The target was the DUF448 domain-containing protein of a Poribacteria bacterium.

Target sequence: MAAMPIRTCIGCRGKFPKKDLLRFVRDAAGSLQTDPTGKLPGRGAYVCQSQACINVTFKSQKINNHLRSNLSRQVIDSFKQELLSLVSHGNVKGV

Starting antibody Fv, with each chain numbered sequentially: VH: QVQLQQSGAELMKPGASVKISCKATGYTFTSYFIAWVKQRPGHGLEWIGEIYIKDGLTNYNEKFKGKATFTADTSSNTAYMQLSSLTSEDSAVYYCARLSIPTFLMDYWGQGTTLTVSS VL: DIQMTQTTSSLSASLGDRVTISCRASQDIDGYLNWYQQKPDGTVKLLIYYTDNLQSGVPSRFSGSGSGTDYSLTISNLEQEDIATYFCQQKYSYPWTFGGGTKLEIK

The predicted pose of the binder on its target:
Amino acid sequence: MAAMPIRTCIGCRGKFPKKDLLRFVRDAAGSLQTDPTGKLPGRGAYVCQSQACINVTFKSQKINNHLRSNLSRQVIDSFKQELLSLVSHGNVKGV
Amino acid sequence: QVQLQQSGAELMKPGASVKISCKATGYTFTSYFIAWVKQRPGHGLEWIGEIYIKDGLTNYNEKFKGKATFTADTSSNTAYMQLSSLTSEDSAVYYCARLSIPTFLMDYWGQGTTLTVSS
Amino acid sequence: DIQMTQTTSSLSASLGDRVTISCRASQDIDGYLNWYQQKPDGTVKLLIYYTDNLQSGVPSRFSGSGSGTDYSLTISNLEQEDIATYFCQQKYSYPWTFGGGTKLEIK
């Protein structure tokens, strides 16, 4: 049986088990951060643990609309690089 | 050399069930979704749904819920679609396709399976 | 469901021509638009994804463009092997839907 909770990847827009996606949130301080436990407060988004989906997710200012935020391109790009680094260090689907 | 090899043409009577197979080679079967697509003459292509092989997660087009059921056998690298309670509206060519995980795209398609339902 | 409309069902053109196939979505799909080629023998191949990205192995004479609800596939130097039916597909929201197809014939 697949994992019960299902979420949509903000990049490719496919439906996946929640456990296969990386959650990130905007906190009250206006920062972006990953949320591996799913317990951080705030409006969040889910993305496949893949370079392609991360790149699509942060290609435009649309992440601000999803998170109801006004993050600068610099903040978004910095976080994008953080996610890309995390995925490249083998955090992809337990492979 | 990703390949998806589908089972052969089927001739069925109304009310029956049929199971179409899609055997995958050339890649790690459990790491991808398999999508299913219906094509009738004059109706173009219709997405039936998809199955994530690793976890068995299925996403069905609401139109095909109750009609189509997806399964997979990881020991034989084969995905299956069962169509139940066949009617003439089910006469079509059916395709399986792999969904590329990095981009979630139907990047490789099977050759198609023709189903004819006639009384 | 998002409806995808290809108003031209059949199109004739000469070898070497530049042809454009149109696709319209019933709502903004934010560039989540793919193009597929179906040869007369039934073989289906992905050509373009996310509006304008060329799939590996696809000739550079194929290109895509568009935004919002309006999208196009362009073939710039039509060759005999381009005889096929071309389908657009949105992947913005489930269910994923296809256009009705545009059959391209050589005149």
């Amino acid at each position: 049986m697949a994992a019960m909770p299902i979420r949509t990847c903000i990049g490719c827009r496919g439906k996946f088990p929640k456990k296969d996606l990386l959650r990130f949130v905007r906190d009250a301080a206006g920062s972006l951060q990953t949320d591996p436990t799913g317990k951080l407060p705030g409006r969040g988004a889910y993305v496949c643990q893949s370079q392609a989906c991360i790149n699509v997710t942060f290609k435009s200012q649309k992440i601000n609309n999803h998170l109801r935020s006004n993050l600068s391109r610099q903040v978004i790009d910095s976080f994008k690089q953080e996610l890309l680094s995390l995925v490249s260090h083998g955090n992809v689907k337990g492979v | 050399q990703v390949q998806l090899q589908q089972s052969g043409a089927e001739l069925m009577k109304p009310g029956a069930s049929v199971k179409i197979s899609c055997k995958a080679t050339g890649y790690t079967f459990t790491s991808y979704f398999i999508a299913w697509v219906k094509q009738r003459p004059g109706h173009g292509l219709e997405w039936i749904g998809e199955i994530y092989i690793k976890d068995g997660l299925t996403n069905y087009n609401e139109k095909f819920k109750g009609k189509a059921t997806f399964t997979a056998d990881t020991s034989s690298n084969t995905a299956y679609m069962q169509l139940s309670s066949l009617t003439s509206e089910d006469s079509a060519v059916y395709y399986c396709a792999r969904l590329s995980i990095p981009t979630f795209l139907m990047d490789y398609w099977g050759q198609g399976t023709t189903l004819t339902v006639s009384s | 469901d998002i409806q995808m409309t290809q108003t031209t069902s059949s199109l004739s053109a000469s070898l070497g021509d530049r042809v454009t196939i149109s696709c319209r979505a019933s709502q903004d799909i934010d560039g989540y638009l793919n193009w597929y080629q179906q040869k007369p023998d039934g073989t289906v191949k992905l050509l373009i994804y996310y509006t304008d990205n060329l799939q590996s192995g696809v000739p550079s004479r194929f290109s895509g463009s568009g935004s919002g609800t309006d999208y196009s596939l362009t073939i710039s130097n039509l060759e005999q092997e381009d005889i096929a039916t071309y389908f657009c597909q949105q992947k913005y929201s489930y269910p994923w839907t296809f256009g009705g197809g545009t059959k391209l014939e050589i005149k």

All structures and binding outcomes here were predicted from modelled complexes, and none was measured.

The first mutant paired heavy-chain G56A and L57F in CDR-H2. Gly56 had no steady contact, while Leu57 lay against the target's Ile6, Phe16 and Pro17. Under these swaps, predicted affinity held steady, and the starting design remained the parent. Ala56 also made no steady contact. Phe57 kept Ile6 but traded Phe16 and Pro17 for Lys15, and heavy-chain Pro102 gained a backbone hydrogen bond to target Ser50, so gains and losses may have balanced.

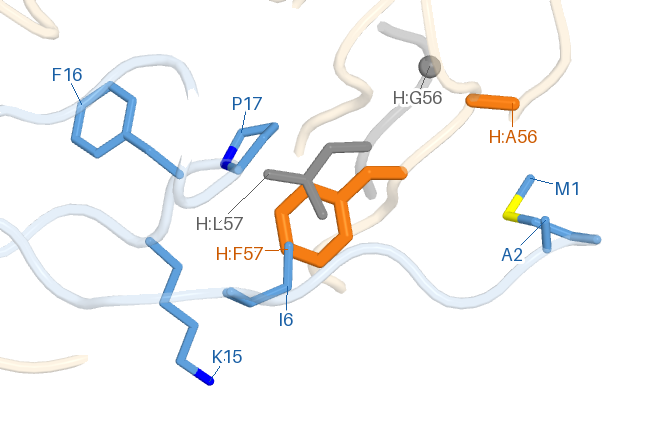
Heavy-chain G56A and L57F near target Ile6, Lys15, Phe16 and Pro17, with old side chains gray, new ones orange and target residues blue. Only one of the repeated predictions is pictured each time, with dashes for its possible hydrogen bonds; the text follows the consensus of the predictions, so the two can differ.

Heavy-chain D55S changed a CDR-H2 aspartate that formed a salt bridge with target Lys19 but sat near the like-charged Asp20. In this mutant, modelled recognition was poorer, and the swap was dropped. Ser55 only grazed Pro17, and heavy-chain Lys54 lost its salt bridge to Asp20. The small serine apparently offered little in place of the lost charge pairs.

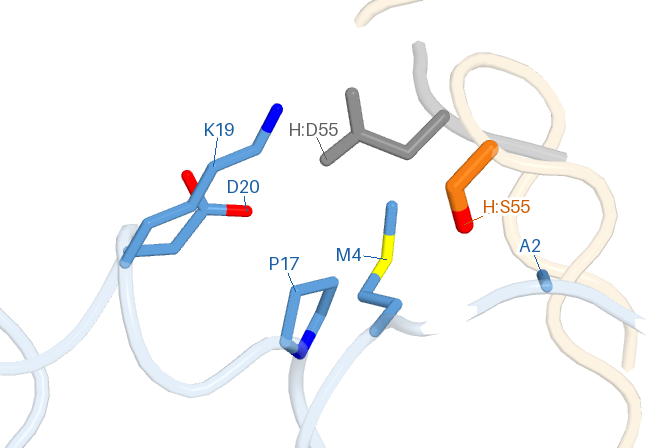
Heavy-chain D55S beside target Pro17, Lys19 and Asp20.

Light-chain D30Q replaced a CDR-L1 aspartate that rested against target Lys62 in a salt bridge. By the model's reckoning, this was a far weaker binder than the parent. No reliable pose emerged, though a neutral amide would be expected to hold a lysine less well than a carboxylate.

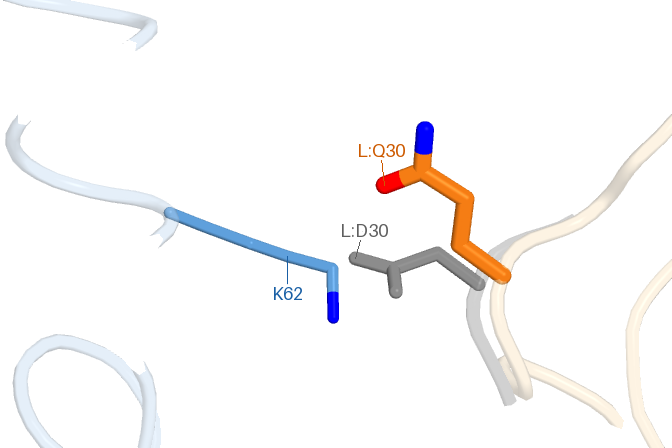
Light-chain D30Q laid onto the parent's pose, beside target Lys62.

Heavy-chain Y52F removed the hydroxyl from a CDR-H2 ring that leaned on target Pro17. The swap badly hurt predicted binding and was discarded. The mutant could not be placed with confidence, and the ring's contact with proline did not explain why the hydroxyl should matter.

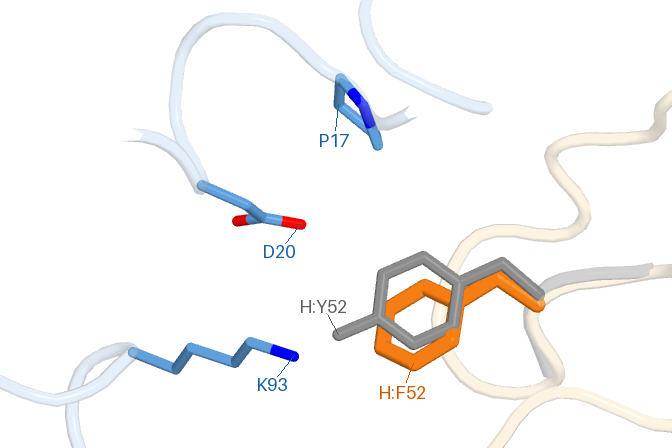
Heavy-chain Y52F laid onto the parent's pose, near target Pro17 and Asp20.

Heavy-chain D55Y and F104I came together. Asp55 paired with target Lys19, and Phe104 in CDR-H3 covered Cys12, Gly14 and Phe16. The result was a predicted affinity gain, and this mutant became the parent. Tyr55 spread across Met4, Pro17, Lys19 and Asp20 and hydrogen-bonded to Asp20, while Ile104 kept the same three partners. Heavy-chain Lys54 lost its salt bridge, and Leu57 and Asn59 each lost a contact. Broader packing and relief of the acid repulsion may have outweighed those losses, but neither swap could be credited alone.

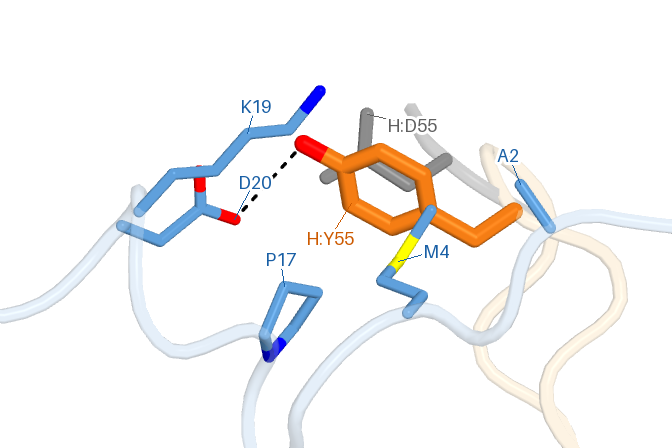
Heavy-chain D55Y among target Met4, Pro17, Lys19 and Asp20.

Heavy-chain I104Y put a phenol where isoleucine met target Cys12, Gly14 and Phe16. Under this swap, computed affinity fell sharply, so Ile104 stayed. Tyr104 reached the same residues, but heavy-chain Tyr55 stopped packing against Asp20, and light-chain Tyr94 lost its hydrogen bond to the Lys15 backbone. Since phenylalanine had been accommodated here, the added hydroxyl may have suited this largely nonpolar patch poorly.

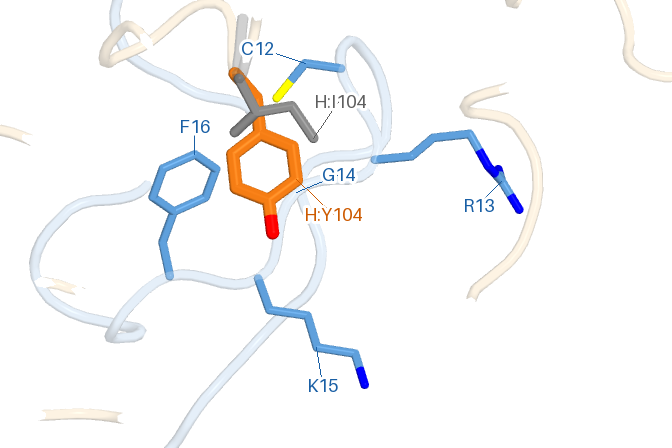
Heavy-chain I104Y against target Cys12, Gly14 and Phe16.

Light-chain D30E lengthened the acid paired with target Lys62. Predicted recognition was intact, and the parent was kept. Glu30 preserved the salt bridge, light-chain Tyr32 gained a hydrogen bond to Lys62, and light-chain Tyr50 left Lys59. Set beside the glutamine result, this suggested that charge mattered more than length.

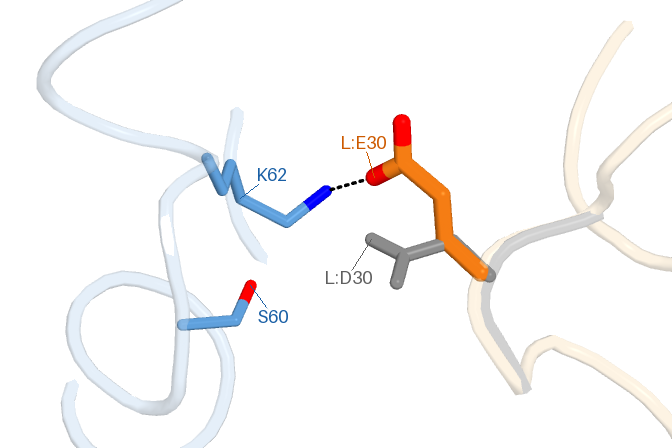
Light-chain D30E near target Ser60 and Lys62.

Heavy-chain Y52R exchanged the ring on target Pro17 for a long, positive side chain. The model rated it a much weaker binder than the parent and found no dependable pose. With phenylalanine also faring poorly, the site seemed to need both ring and hydroxyl.

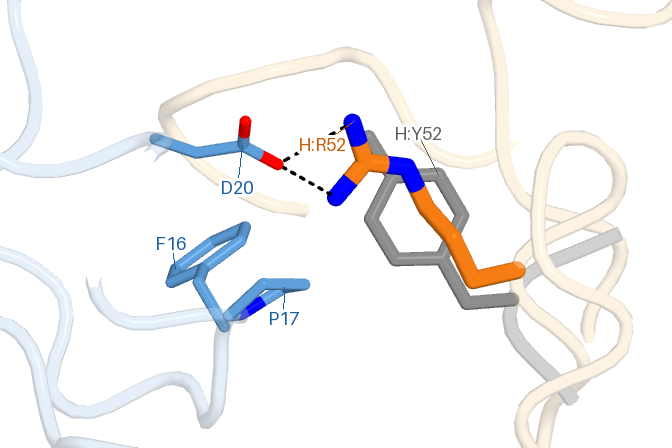
Heavy-chain Y52R near target Phe16, Pro17 and Asp20.

Light-chain Y50V shrank a CDR-L2 residue that lay on the target's helical Val56 and Lys59. The swap helped predicted binding and was carried forward. Val50 only brushed Val56, but the heavy chain's contacts shifted. Its Asn59 met target Lys15, Ile101 met Ala52 and Pro102 met Cys12, while Leu57 left Pro17, Ile101 left Phe16 and Ile104 left Gly14. Removing the bulky ring may have let the antibody settle more favorably.

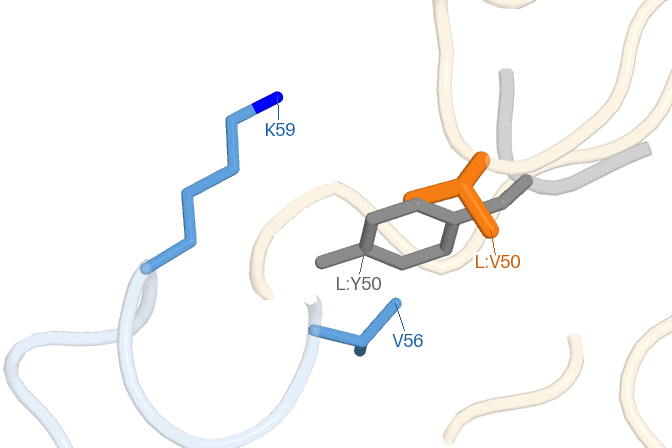
Light-chain Y50V facing target Val56 and Lys59.

Light-chain Y92E altered a CDR-L3 tyrosine that touched target Arg13 and Lys62 and hydrogen-bonded to Arg13 through its backbone. Predicted affinity stood at parity, so Tyr92 was retained. Glu92 kept the backbone bond and added a salt bridge to Arg13, while light-chain Asp28 lost its salt bridge to Lys62. The new charge pair probably just offset what was given up.

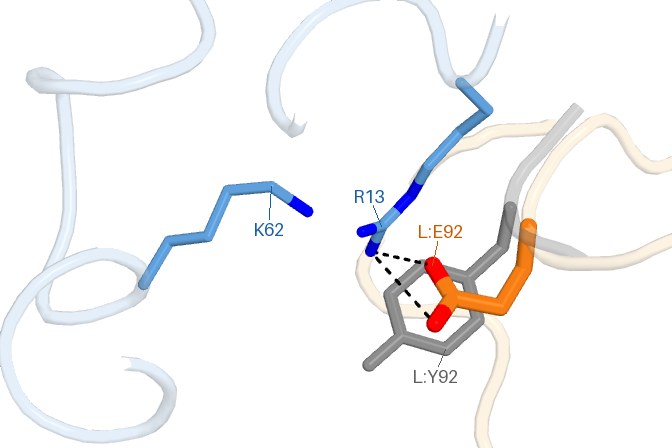
Light-chain Y92E with target Arg13 and Lys62.

Light-chain Y92R placed a positive charge at the same site by target Arg13 and Lys62. Modelled affinity dropped steeply, and the swap was set aside. The backbone bond survived, but Arg92 sat close to Arg13, and light-chain Asp30 lost a hydrogen bond to Ser60. Given that glutamate was tolerated, repulsion was the likely cause.

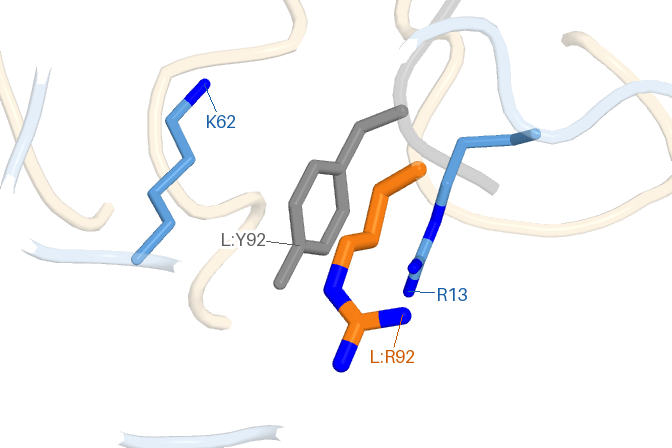
Light-chain Y92R with target Arg13 and Lys62.

Light-chain D30R reversed the charge of an aspartate that now hydrogen-bonded to target Ser60 and nestled against Ser60 and Lys62. Computed recognition was far poorer than the parent's. Arg30 scarcely reached Lys62, and light-chain Asp28 lost its salt bridge to that lysine, again suggesting that this basic region favored an acid.

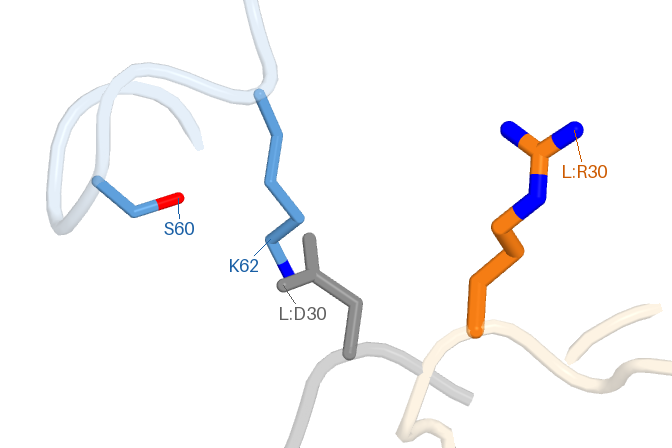
Light-chain D30R near target Ser60 and Lys62.

Light-chain D30Y and Y92N together changed the aspartate on target Ser60 and Lys62 and the tyrosine on Arg13 and Lys62. By the model's reckoning, the mutant bound far more weakly, and it had no trustworthy pose. Losing the acid fitted the earlier pattern, but the two effects could not be separated.

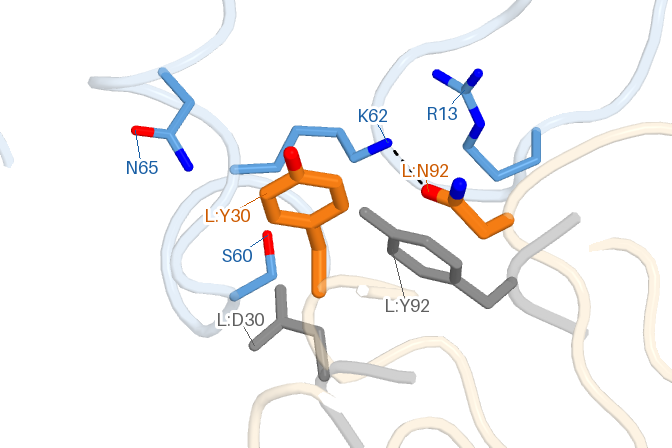
Light-chain D30Y and Y92N near target Arg13, Ser60 and Lys62.

Light-chain Y94F took the hydroxyl off a CDR-L3 ring resting on target Lys15. This greatly hurt predicted binding, so the parent stood. Phe94 held no steady contact, and light-chain Asp30 lost its bond to Ser60. Tyr94 had hydrogen-bonded to the Lys15 backbone in earlier models, so its hydroxyl may have helped anchor the ring.

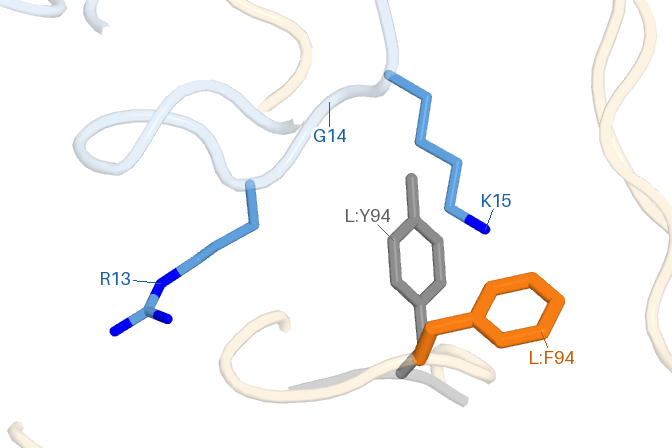
Light-chain Y94F alongside target Arg13, Gly14 and Lys15.

Heavy-chain I101L moved the branch point of a CDR-H3 side chain touching target Ala52. It brought a predicted affinity gain and joined the parent. Leu101 stayed on Ala52, heavy-chain Ile104 now reached Ala52 too, and light-chain Tyr94 picked up Gly14. Leucine's shape may have let the loop fit more snugly against this small helical residue.

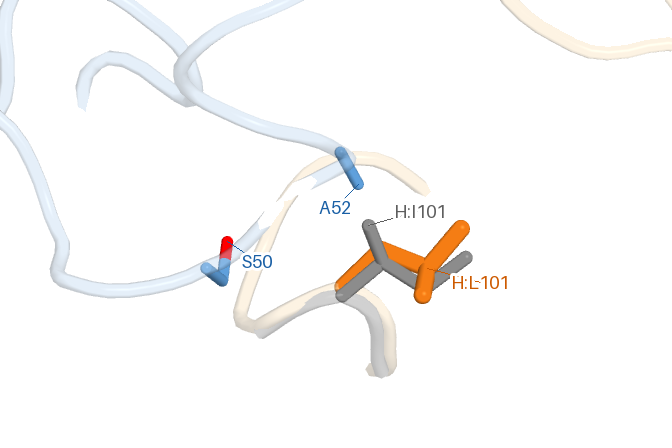
Heavy-chain I101L near target Ser50 and Ala52.

Light-chain D30P replaced the aspartate that by then contacted target Lys62 and hydrogen-bonded to Ser60 and the Gln61 backbone. Under this swap, predicted affinity plunged, and Asp30 was kept. Pro30 made no lasting contact, and heavy-chain Ile104 left Ala52. Proline lacked the carboxylate and may also have constrained the loop.

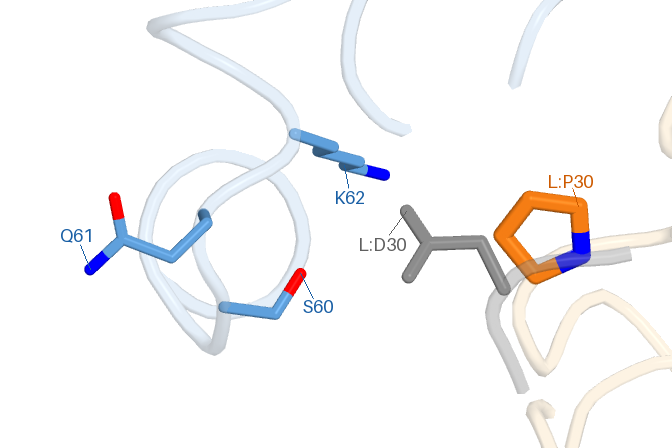
Light-chain D30P by target Ser60, Gln61 and Lys62.

Heavy-chain F33Y added a hydroxyl to the CDR-H1 ring lying on target Phe16. Modelled recognition was much poorer, so Phe33 remained. Tyr33 kept Phe16 and hydrogen-bonded to the Lys15 backbone, and several other contacts appeared, although heavy-chain Ile104 lost Ala52. The contacts did not readily explain so large a decline.

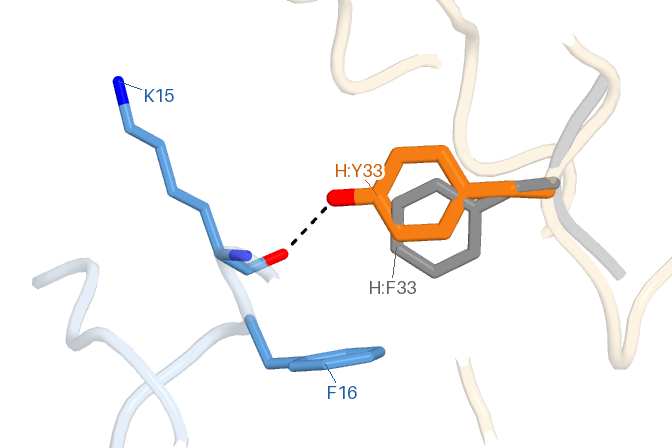
Heavy-chain F33Y beside target Lys15 and Phe16.

Heavy-chain Y55N was combined with light-chain D30L. Tyr55 spanned target Met4, Pro17, Lys19 and Asp20, while Asp30 held the loop from Ser60 to Lys62. The model judged this a far weaker binder than the parent and gave no credible pose. Either the missing ring or the missing acid could have been responsible.

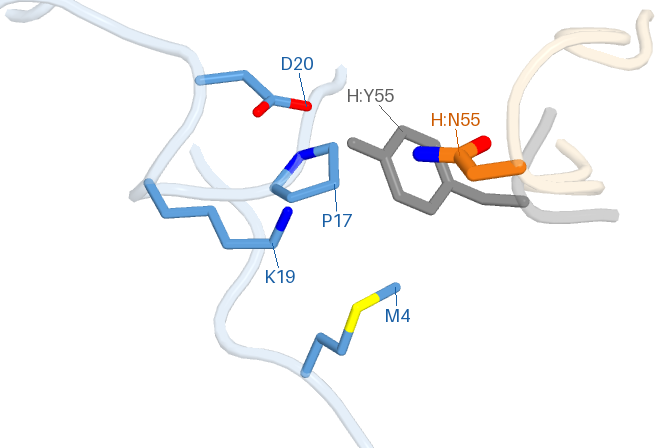
Heavy-chain Y55N near target Met4, Pro17, Lys19 and Asp20.

The best design overall carried heavy-chain D55Y, I101L and F104I with light-chain Y50V. It was predicted to bind far better than the starting design, with moderate confidence in its interface.

Final sequence: VH: QVQLQQSGAELMKPGASVKISCKATGYTFTSYFIAWVKQRPGHGLEWIGEIYIKYGLTNYNEKFKGKATFTADTSSNTAYMQLSSLTSEDSAVYYCARLSLPTILMDYWGQGTTLTVSS VL: DIQMTQTTSSLSASLGDRVTISCRASQDIDGYLNWYQQKPDGTVKLLIYVTDNLQSGVPSRFSGSGSGTDYSLTISNLEQEDIATYFCQQKYSYPWTFGGGTKLEIK

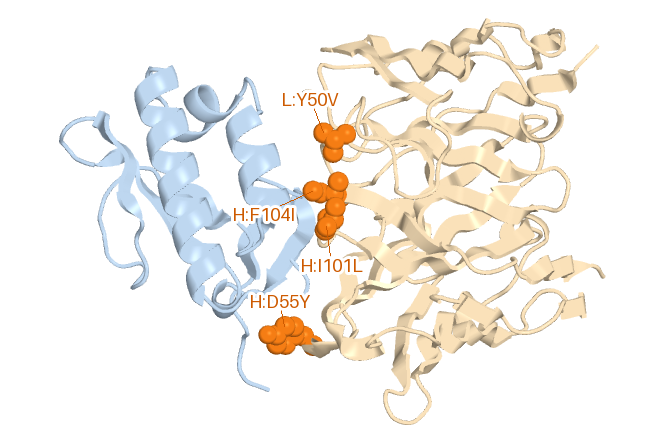
The final complex, with the target pale blue, the binder pale orange and side chains that differ from the start as orange spheres.

Against this target, the predictions favored aromatic cover along the strand from Arg13 to Pro17. Heavy-chain Phe33 and Tyr52 lay on Phe16 and Pro17, while light-chain Tyr32, Tyr92, Tyr94 and Trp96 gathered around Arg13 to Lys15. Heavy-chain Tyr55 extended that cover to Lys19 and Asp20, though it was gained only together with Ile104. Around target Cys12 and Ala52, the models favored aliphatic heavy-chain Leu101 and Ile104, and opposite Val56 they preferred a small valine at light-chain 50. Target Lys62 called for an acid, aspartate or glutamate, at light-chain 30.

The predictions disfavored arginine at light-chain 30 or 92, where it faced basic target residues, and at heavy-chain 52. They also disfavored neutral replacements at light-chain 30 and serine at heavy-chain 55. Even a single hydroxyl mattered: the models favored keeping it at heavy-chain 52 and light-chain 94, and leaving it off at heavy-chain 33 and 104.